An arginine on a strand, with two tryptophans for company in the same site, was the landmark of the surface we are going to look at. It belonged to our target, a pyridoxamine 5'-phosphate oxidase N-terminal domain-containing protein from Actinomycetota, which an 88-residue minibinder approached with its first two helices.

The target sequence was: MTNMPPARSAGQRKSDVLERLEKDQDAWVSTADRDGGPLLAPLSFVWHDGTLVMCTRATNRTARNLAANGEARIALGHTRDVILIDADAETVAGADLPAAAADAFAAKLAWDPRGRDAWVYLRFRPRRLLAWREENELEGRELMKDGAWRV

The binder started as: SVADDLKDIVKWLKVLAEKLKKAKTPAEREIIKRWLKMIRPHYVVFLDERSDDIEAILSKGGSEEAKIVRYLMSVIKALFKFLFSLLS

The predicted pose of the binder on its target:
């Protein structure tokens, strides 16, 4: 019989998630083509104004999948400290992304792709967010539903 | 196209090389180093996500497009090697 730490409160889980969104540099992004073929890619991101902002080349499969189907699933961090995000995504040209978001991306990641059409921003708006560590946290794992924090 | 994407990537690496040549302070060099470290993973993701397209082009061995793609990929490899050697 394993001794697990007590389950975190919903407020603590939200605080932990927000800390990861602020501090982590990369996330796994899952997309699918029109036939349901999955793709998983590691992308750098900034958490800004309630969205994850990423960047990739416009011709990459991630960008093409999202142009055809604006649904993604994002995983942060470690598989023993689960954070899964269902998100609606859009491709945004550098000229159309709010300057504050593009500046935040550049400041966090020390890289600024603005000025070239070969690069597109991907902006992910979370719909649903799950967070848990051990089985004693499966209850209450849904911290966000329908785009709104439940905590 | 793959060739156009590779040409754009070469252009960006050459811009970084020029910025590094002009950098006057350790802080300026560190910014360029961070940019270089970020763009290399993006190139690797591009190679993975366009791999079917690249393989299709290269399967036509002697075609002009295959020769261009091989050449550009070799240039990018050399540019990364050169730029990282200057920052080590």
């Amino acid at each position: 019989m394993t001794n697990m730490p007590p389950a975190r409160s919903a407020g603590q889980r939200k605080s932990d998630v927000l800390e990861r969104l602020e501090k982590d540099q990369d996330a796994w992004v899952s997309t699918a083509d029109r036939d349901g073929g999955p793709l998983l890619a590691p992308l750098s991101f900034v958490w800004h104004d309630g969205t994850l902002v990423m960047c990739t080349r416009a011709t990459n499969r991630t960008a093409r999948n999202l142009a055809a189907n604006g649904e993604a699933r994002i995983a942060l961090g470690h598989t023993r400290d689960v954070i899964l995000i269902d998100a609606d995504a859009e491709t945004v040209a550098g000229a159309d992304l709010p300057a504050a978001a593009a500046d935040a991306f550049a400041a966090k990641l020390a890289w600024d792709p603005r000025g070239r059409d070969a690069w597109v921003y991907l902006r992910f708006r979370p719909r649903r967010l799950l967070a848990w560590r051990e089985e004693n946290e499966l209850e209450g794992r849904e911290l966000m539903k329908d785009g709104a924090w439940r905590v | 196209s793959v060739a156009d994407d590779l040409k754009d990537i070469v252009k960006w690496l050459k811009v970084l090389a020029e910025k590094l040549k002009k950098a006057k302070t350790p802080a300026e060099r560190e910014i360029i180093k961070r940019w270089l470290k970020m763009i290399r993973p993006h190139y690797v993701v591009f190679l993975d996500e366009r791999s079917d397209d690249i393989e299709a082009i290269l399967s036509k061995g002697g075609s002009e497009e295959a020769k261009i793609v091989r050449y550009l990929m070799s240039v990018i490899k050399a540019l990364f090697k050169f730029l990282f050697s200057l920052l080590s």

All structures and binding outcomes here came from a model's predictions, and none was measured. Each trial made one change to the best design so far, which I'll call the parent sequence.

The first trial was D5Q, in the binder's first helix. D5 had formed a salt bridge with that arginine, the target's R57, and a hydrogen bond with its T59. From what the model said, the change likely diminished binding. The variant could not be placed reliably, so I can only suggest that the longer side chain fitted less well.

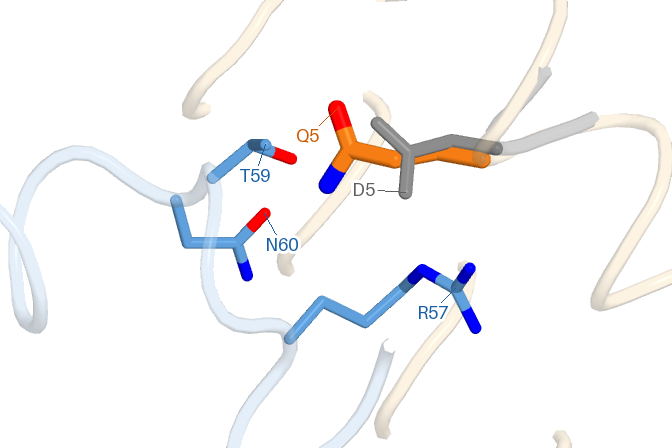
D5Q, laid onto the earlier design's pose near target R57, T59 and N60, with the old side chain gray, the new one orange and target residues blue. The close-ups each come from a single predicted structure, whose polar contacts are dashed; some don't hold up in repeat predictions, and the text doesn't count them.

Next came D8E, one turn along, where the aspartate had made salt bridges to the target's R57 and R116. After this change, the binder was predicted to bind more loosely, and its position on the target became uncertain. Glutamate kept the charge, so the shorter reach of aspartate may have mattered.

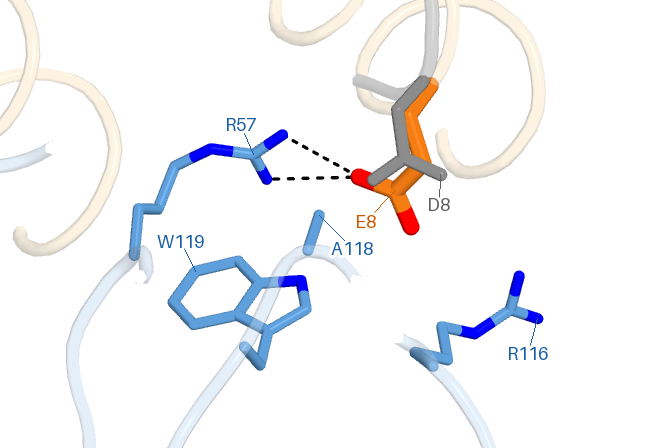
D8E beside target residues R57, R116 and W119.

In the binder's second helix, R34Y replaced an arginine that had rested against A110 in a target loop. Predicted affinity went down. There was no dependable pose to explain why, though a rigid ring might have followed that loop less easily than a flexible chain.

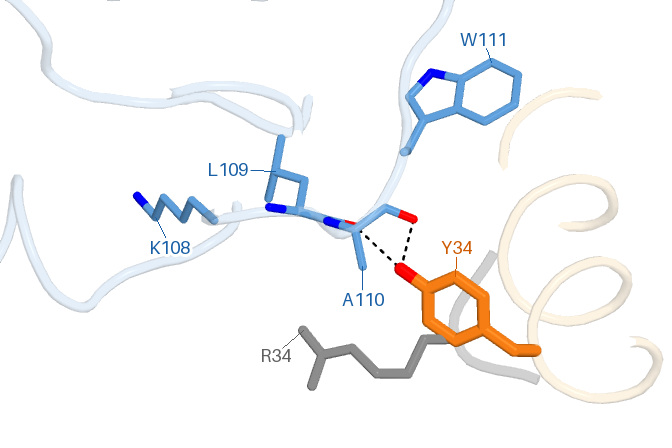
R34Y with the target stretch from K108 to W111.

F46D, further along that helix, put an acid where a phenylalanine had lain against the target's R57. Checked in silico, it looked like a downgrade, and the model settled on no convincing arrangement. Perhaps the ring's broad contact with the arginine was worth more than an opposite charge nearby.

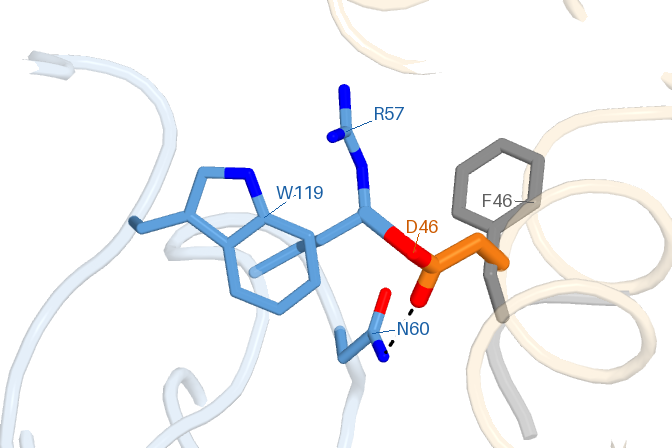
F46D near target residues R57, N60 and W119.

With the starting design still the parent sequence, P41H replaced a second-helix proline that had no consistent contact with the target. The variant was predicted to be a stronger binder and was carried forward. H41 lay against the target's P42 and hydrogen-bonded to its backbone. Elsewhere, binder D8 gained a hydrogen bond to target W119, and binder R34 one to the backbone of target K108, while binder I9 left R57. Both the new contacts and the removal of a proline from a helix may have helped.

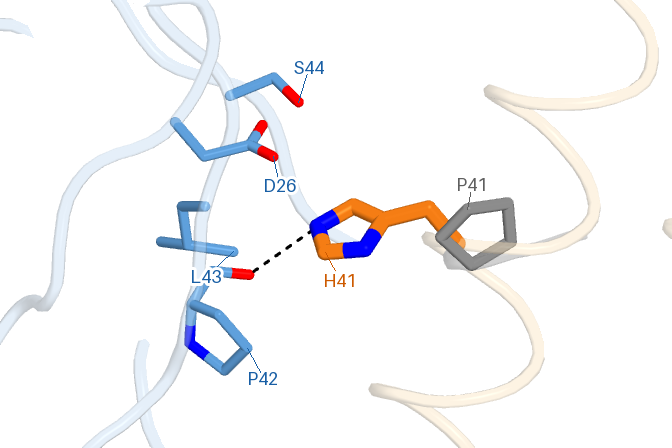
P41H alongside target residues D26, P42, L43 and S44.

W35V shrank a second-helix tryptophan that had leaned on the target's W111. The variant roughly kept its predicted affinity and was not adopted. Valine only grazed the target's A110. Binder D8 lost its bond to target W119 and binder W12 left target P113, while binder D53 gained a salt bridge to target R64. The large ring was apparently dispensable.

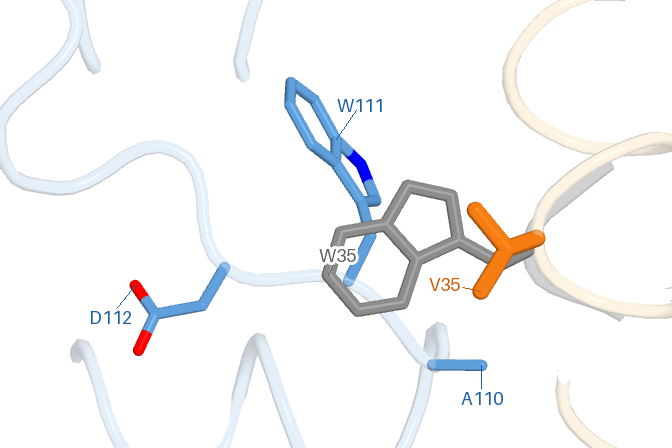
W35V at the target loop residues A110, W111 and D112.

D5A removed the binder carboxylate that had engaged the target's R57 and T59. According to the model, this likely had little effect on binding, and the parent sequence stayed. Alanine still touched R57, and binder H42 gained a hydrogen bond to target W111. A small side chain seemed adequate here, even without the salt bridge.

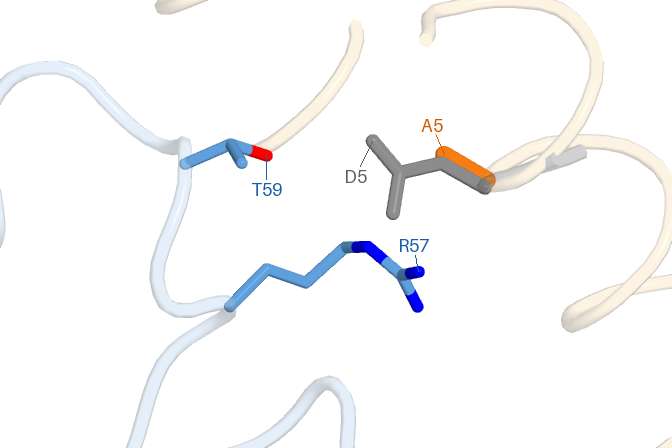
D5A next to target residues R57 and T59.

D5I exchanged the same aspartate, the partner of target R57 and T59, for a branched hydrophobic residue. Afterward, the binder was expected to hold more loosely, and no trustworthy pose emerged. Since alanine had been tolerated, bulk or branching was a likelier cause than the missing charge.

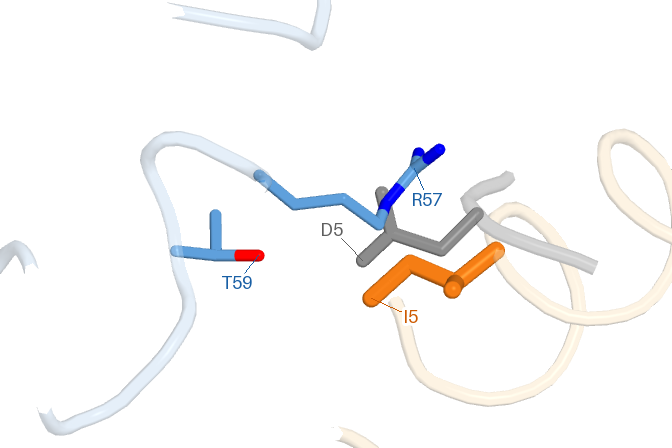
D5I with target residues R57 and T59.

W35T put a small polar residue in place of the binder tryptophan lying against target W111. Computed affinity went up, and this became the parent sequence. Threonine hydrogen-bonded to the backbone of the target's A110, and binder I9 came into contact with target W119. Valine, of nearly the same shape, had made little difference, which pointed to the hydroxyl as the useful feature.

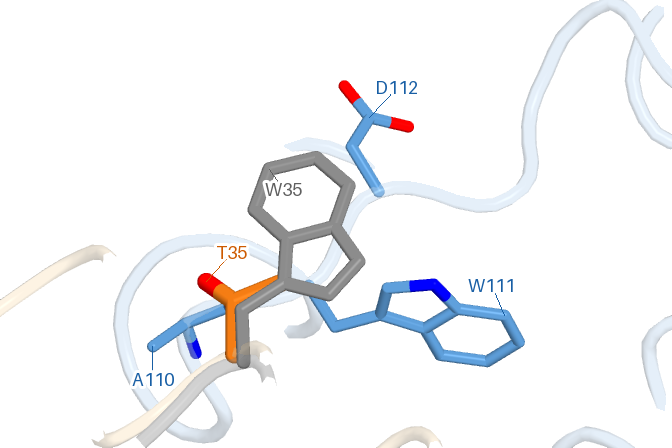
W35T beside target residues A110, W111 and D112.

D5Y brought an aromatic ring to the binder position where aspartate still bonded with target R57 and T59. In silico, it looked like a step down. Tyrosine touched the target's R57 and W119, but the aspartate's polar bonds were gone, and binder D8, I9 and H42 lost their packing against target R57, W119 and C55, respectively. As with glutamine and isoleucine, a larger residue may have crowded the site.

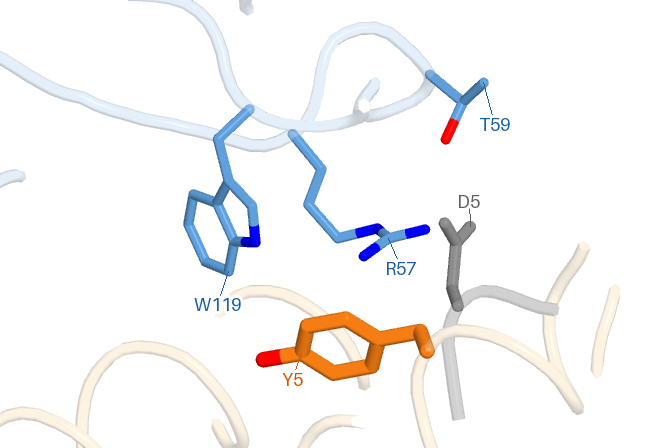
D5Y among target residues R57, T59 and W119.

M38I altered a second-helix methionine that had reached the target's S44, L109 and W111. The variant was modelled as about equally effective, so methionine stayed. Isoleucine kept only W111, binder H42 shifted from target C55 to S44, and binder I9 left W119. Covering W111 may have been this position's main job.

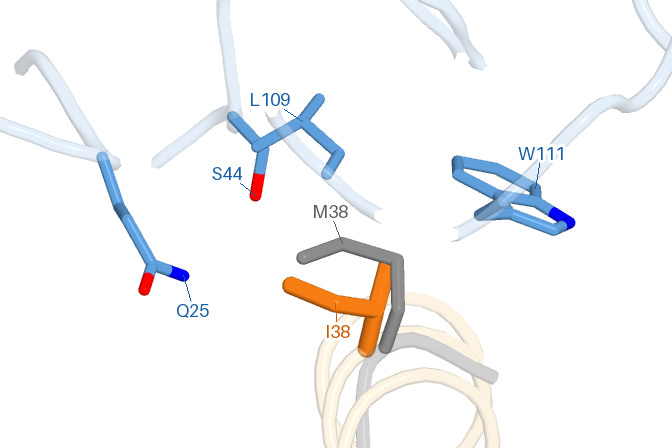
M38I with target residues S44, L109 and W111.

Back in the first helix, I9K placed a positive charge where isoleucine had touched the target's W119. This variant lost predicted affinity. Lysine gave up that contact and sat close to the target's R57, so repulsion between like charges probably added to the cost of the lost packing.

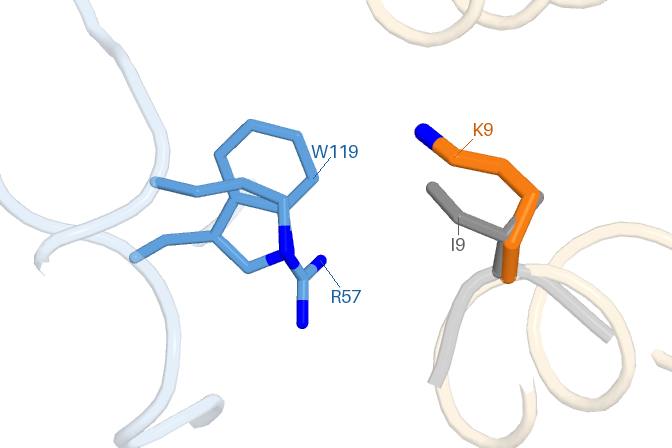
I9K near target residues R57 and W119.

I9F swapped that same isoleucine, the neighbor of target W119, for an aromatic residue. The model indicated that this likely enhanced binding, and the change was kept. Phenylalanine lay against both R57 and W119 of the target, although binder E49 lost a backbone hydrogen bond to target R61. A flat, uncharged ring plausibly suited the flat groups of arginine and tryptophan alike.

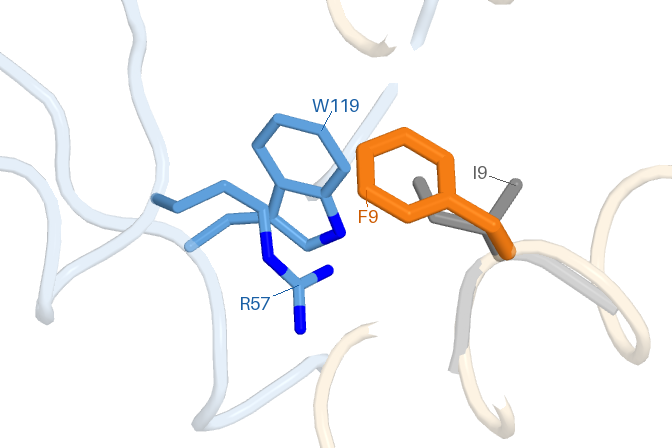
I9F near target residues R57 and W119.

R50S shortened a second-helix arginine that had both pressed against the target's T59 and hydrogen-bonded to it. After the change, the binder was predicted to bind far more loosely. Serine merely brushed the target's N60, and was presumably too short to hold on to this loop.

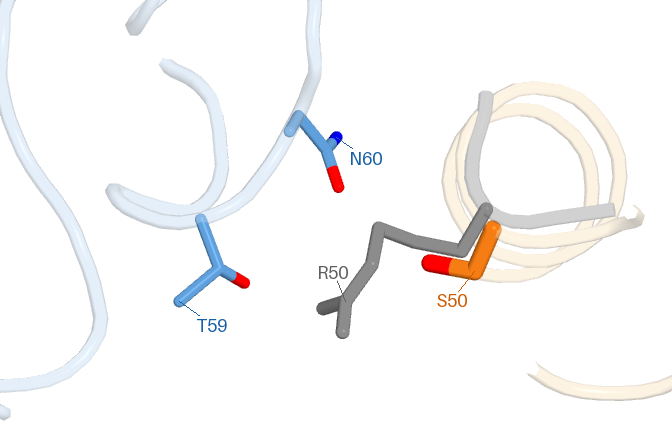
R50S by target residues T59 and N60.

Next door, E49L replaced a glutamate that had nestled against the target's N60 and T62, hydrogen-bonding to the backbone of R61 and T62 and to the T62 side chain. Modelled affinity fell sharply. Leucine touched the target's L39, A41 and N60, and new bonds appeared from the binder's backbone to target R61 and from binder D53 to target R64. These apparently could not replace a carboxylate at the start of a target helix, where exposed backbone NH groups typically welcome an acceptor.

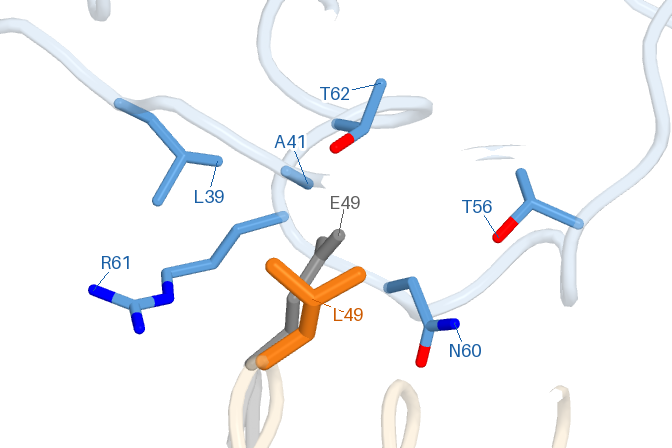
E49L amid target residues L39, A41, N60, R61 and T62.

W12I trimmed a first-helix tryptophan that had spanned the target's W111, P113 and R116. Checked computationally, it looked like an upgrade, and it became the parent sequence. Isoleucine met the target's W111 and W119, and binder I39 now reached W119 too. Binder D8 lost its salt bridge to R116, and binder H42 its contact with W111. The smaller residue may have let both helices fit more snugly around the target's tryptophans.

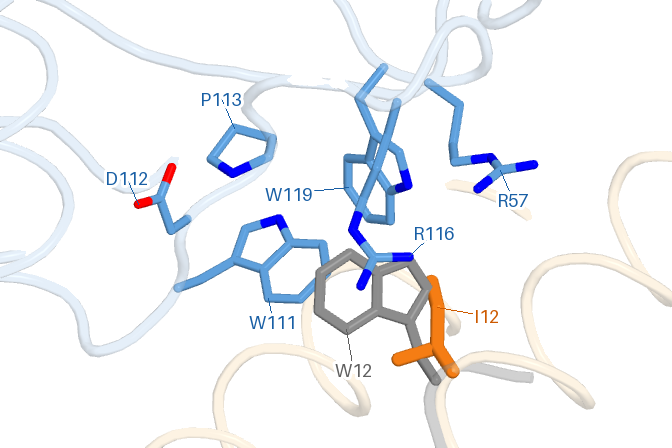
W12I with target residues W111, P113, R116 and W119.

I39W enlarged the second-helix isoleucine that lay against target W111 and W119. Compared with the parent sequence, this was predicted to be a far weaker binder. The new ring touched both tryptophans and the target's R116, but binder I12 lost its hold on W111 and W119, and binder D8 lost its hydrogen bond to W119. The extra bulk seemed to displace the first helix from that patch.

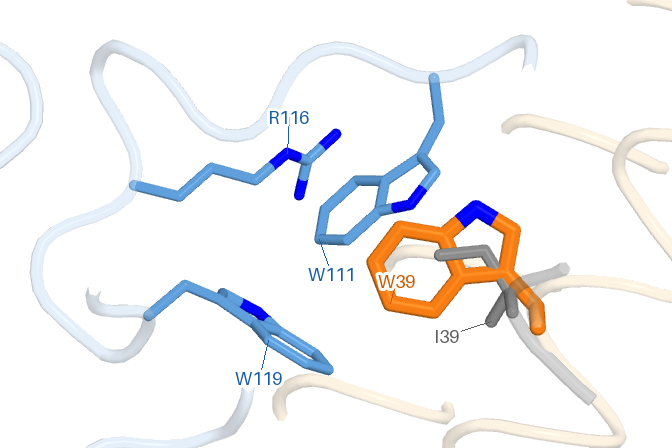
I39W beside target residues W111, R116 and W119.

The best design overall therefore carried P41H, W35T, I9F and W12I. It was predicted to bind far better than the start, and the model was confident of its interface.

Its sequence was: SVADDLKDFVKILKVLAEKLKKAKTPAEREIIKRTLKMIRHHYVVFLDERSDDIEAILSKGGSEEAKIVRYLMSVIKALFKFLFSLLS

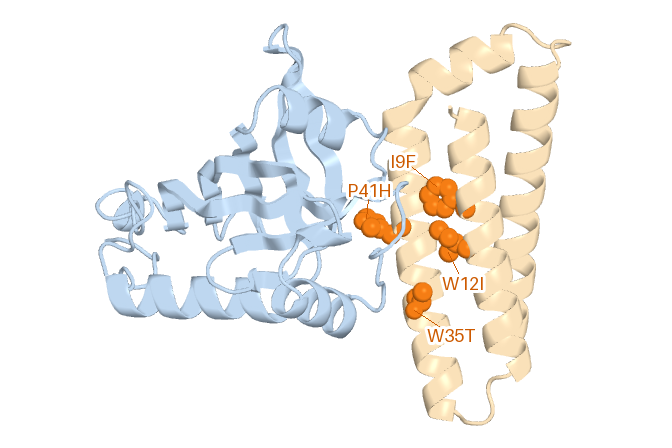
The whole final complex, with the target pale blue, the binder pale orange and the side chains that differ from the start as orange spheres.

So what did this target want from a binder? Around its R57, the predictions favored aromatic rings at binder positions 9 and 46, a short acid at 8, and something small, aspartate or alanine, at 5. Against its W111 and W119, they favored medium-sized hydrophobic residues: isoleucine at binder positions 12 and 39, and methionine or isoleucine at 38.

They also favored polar side chains able to reach the target's backbone, with binder R34, T35 and H41 bonding to target K108, A110 and P42, respectively. The glutamate and arginine at binder positions 49 and 50, holding the target from T59 to T62, looked especially important, although each was tested with only one replacement.

The predictions argued against larger residues at binder positions 5 and 39, a positive charge at 9, an acid at 46, and giving up the hydrogen bonds at 49 and 50. On this surface, a side chain that left room for its neighbors often fared better in the model than a bigger one.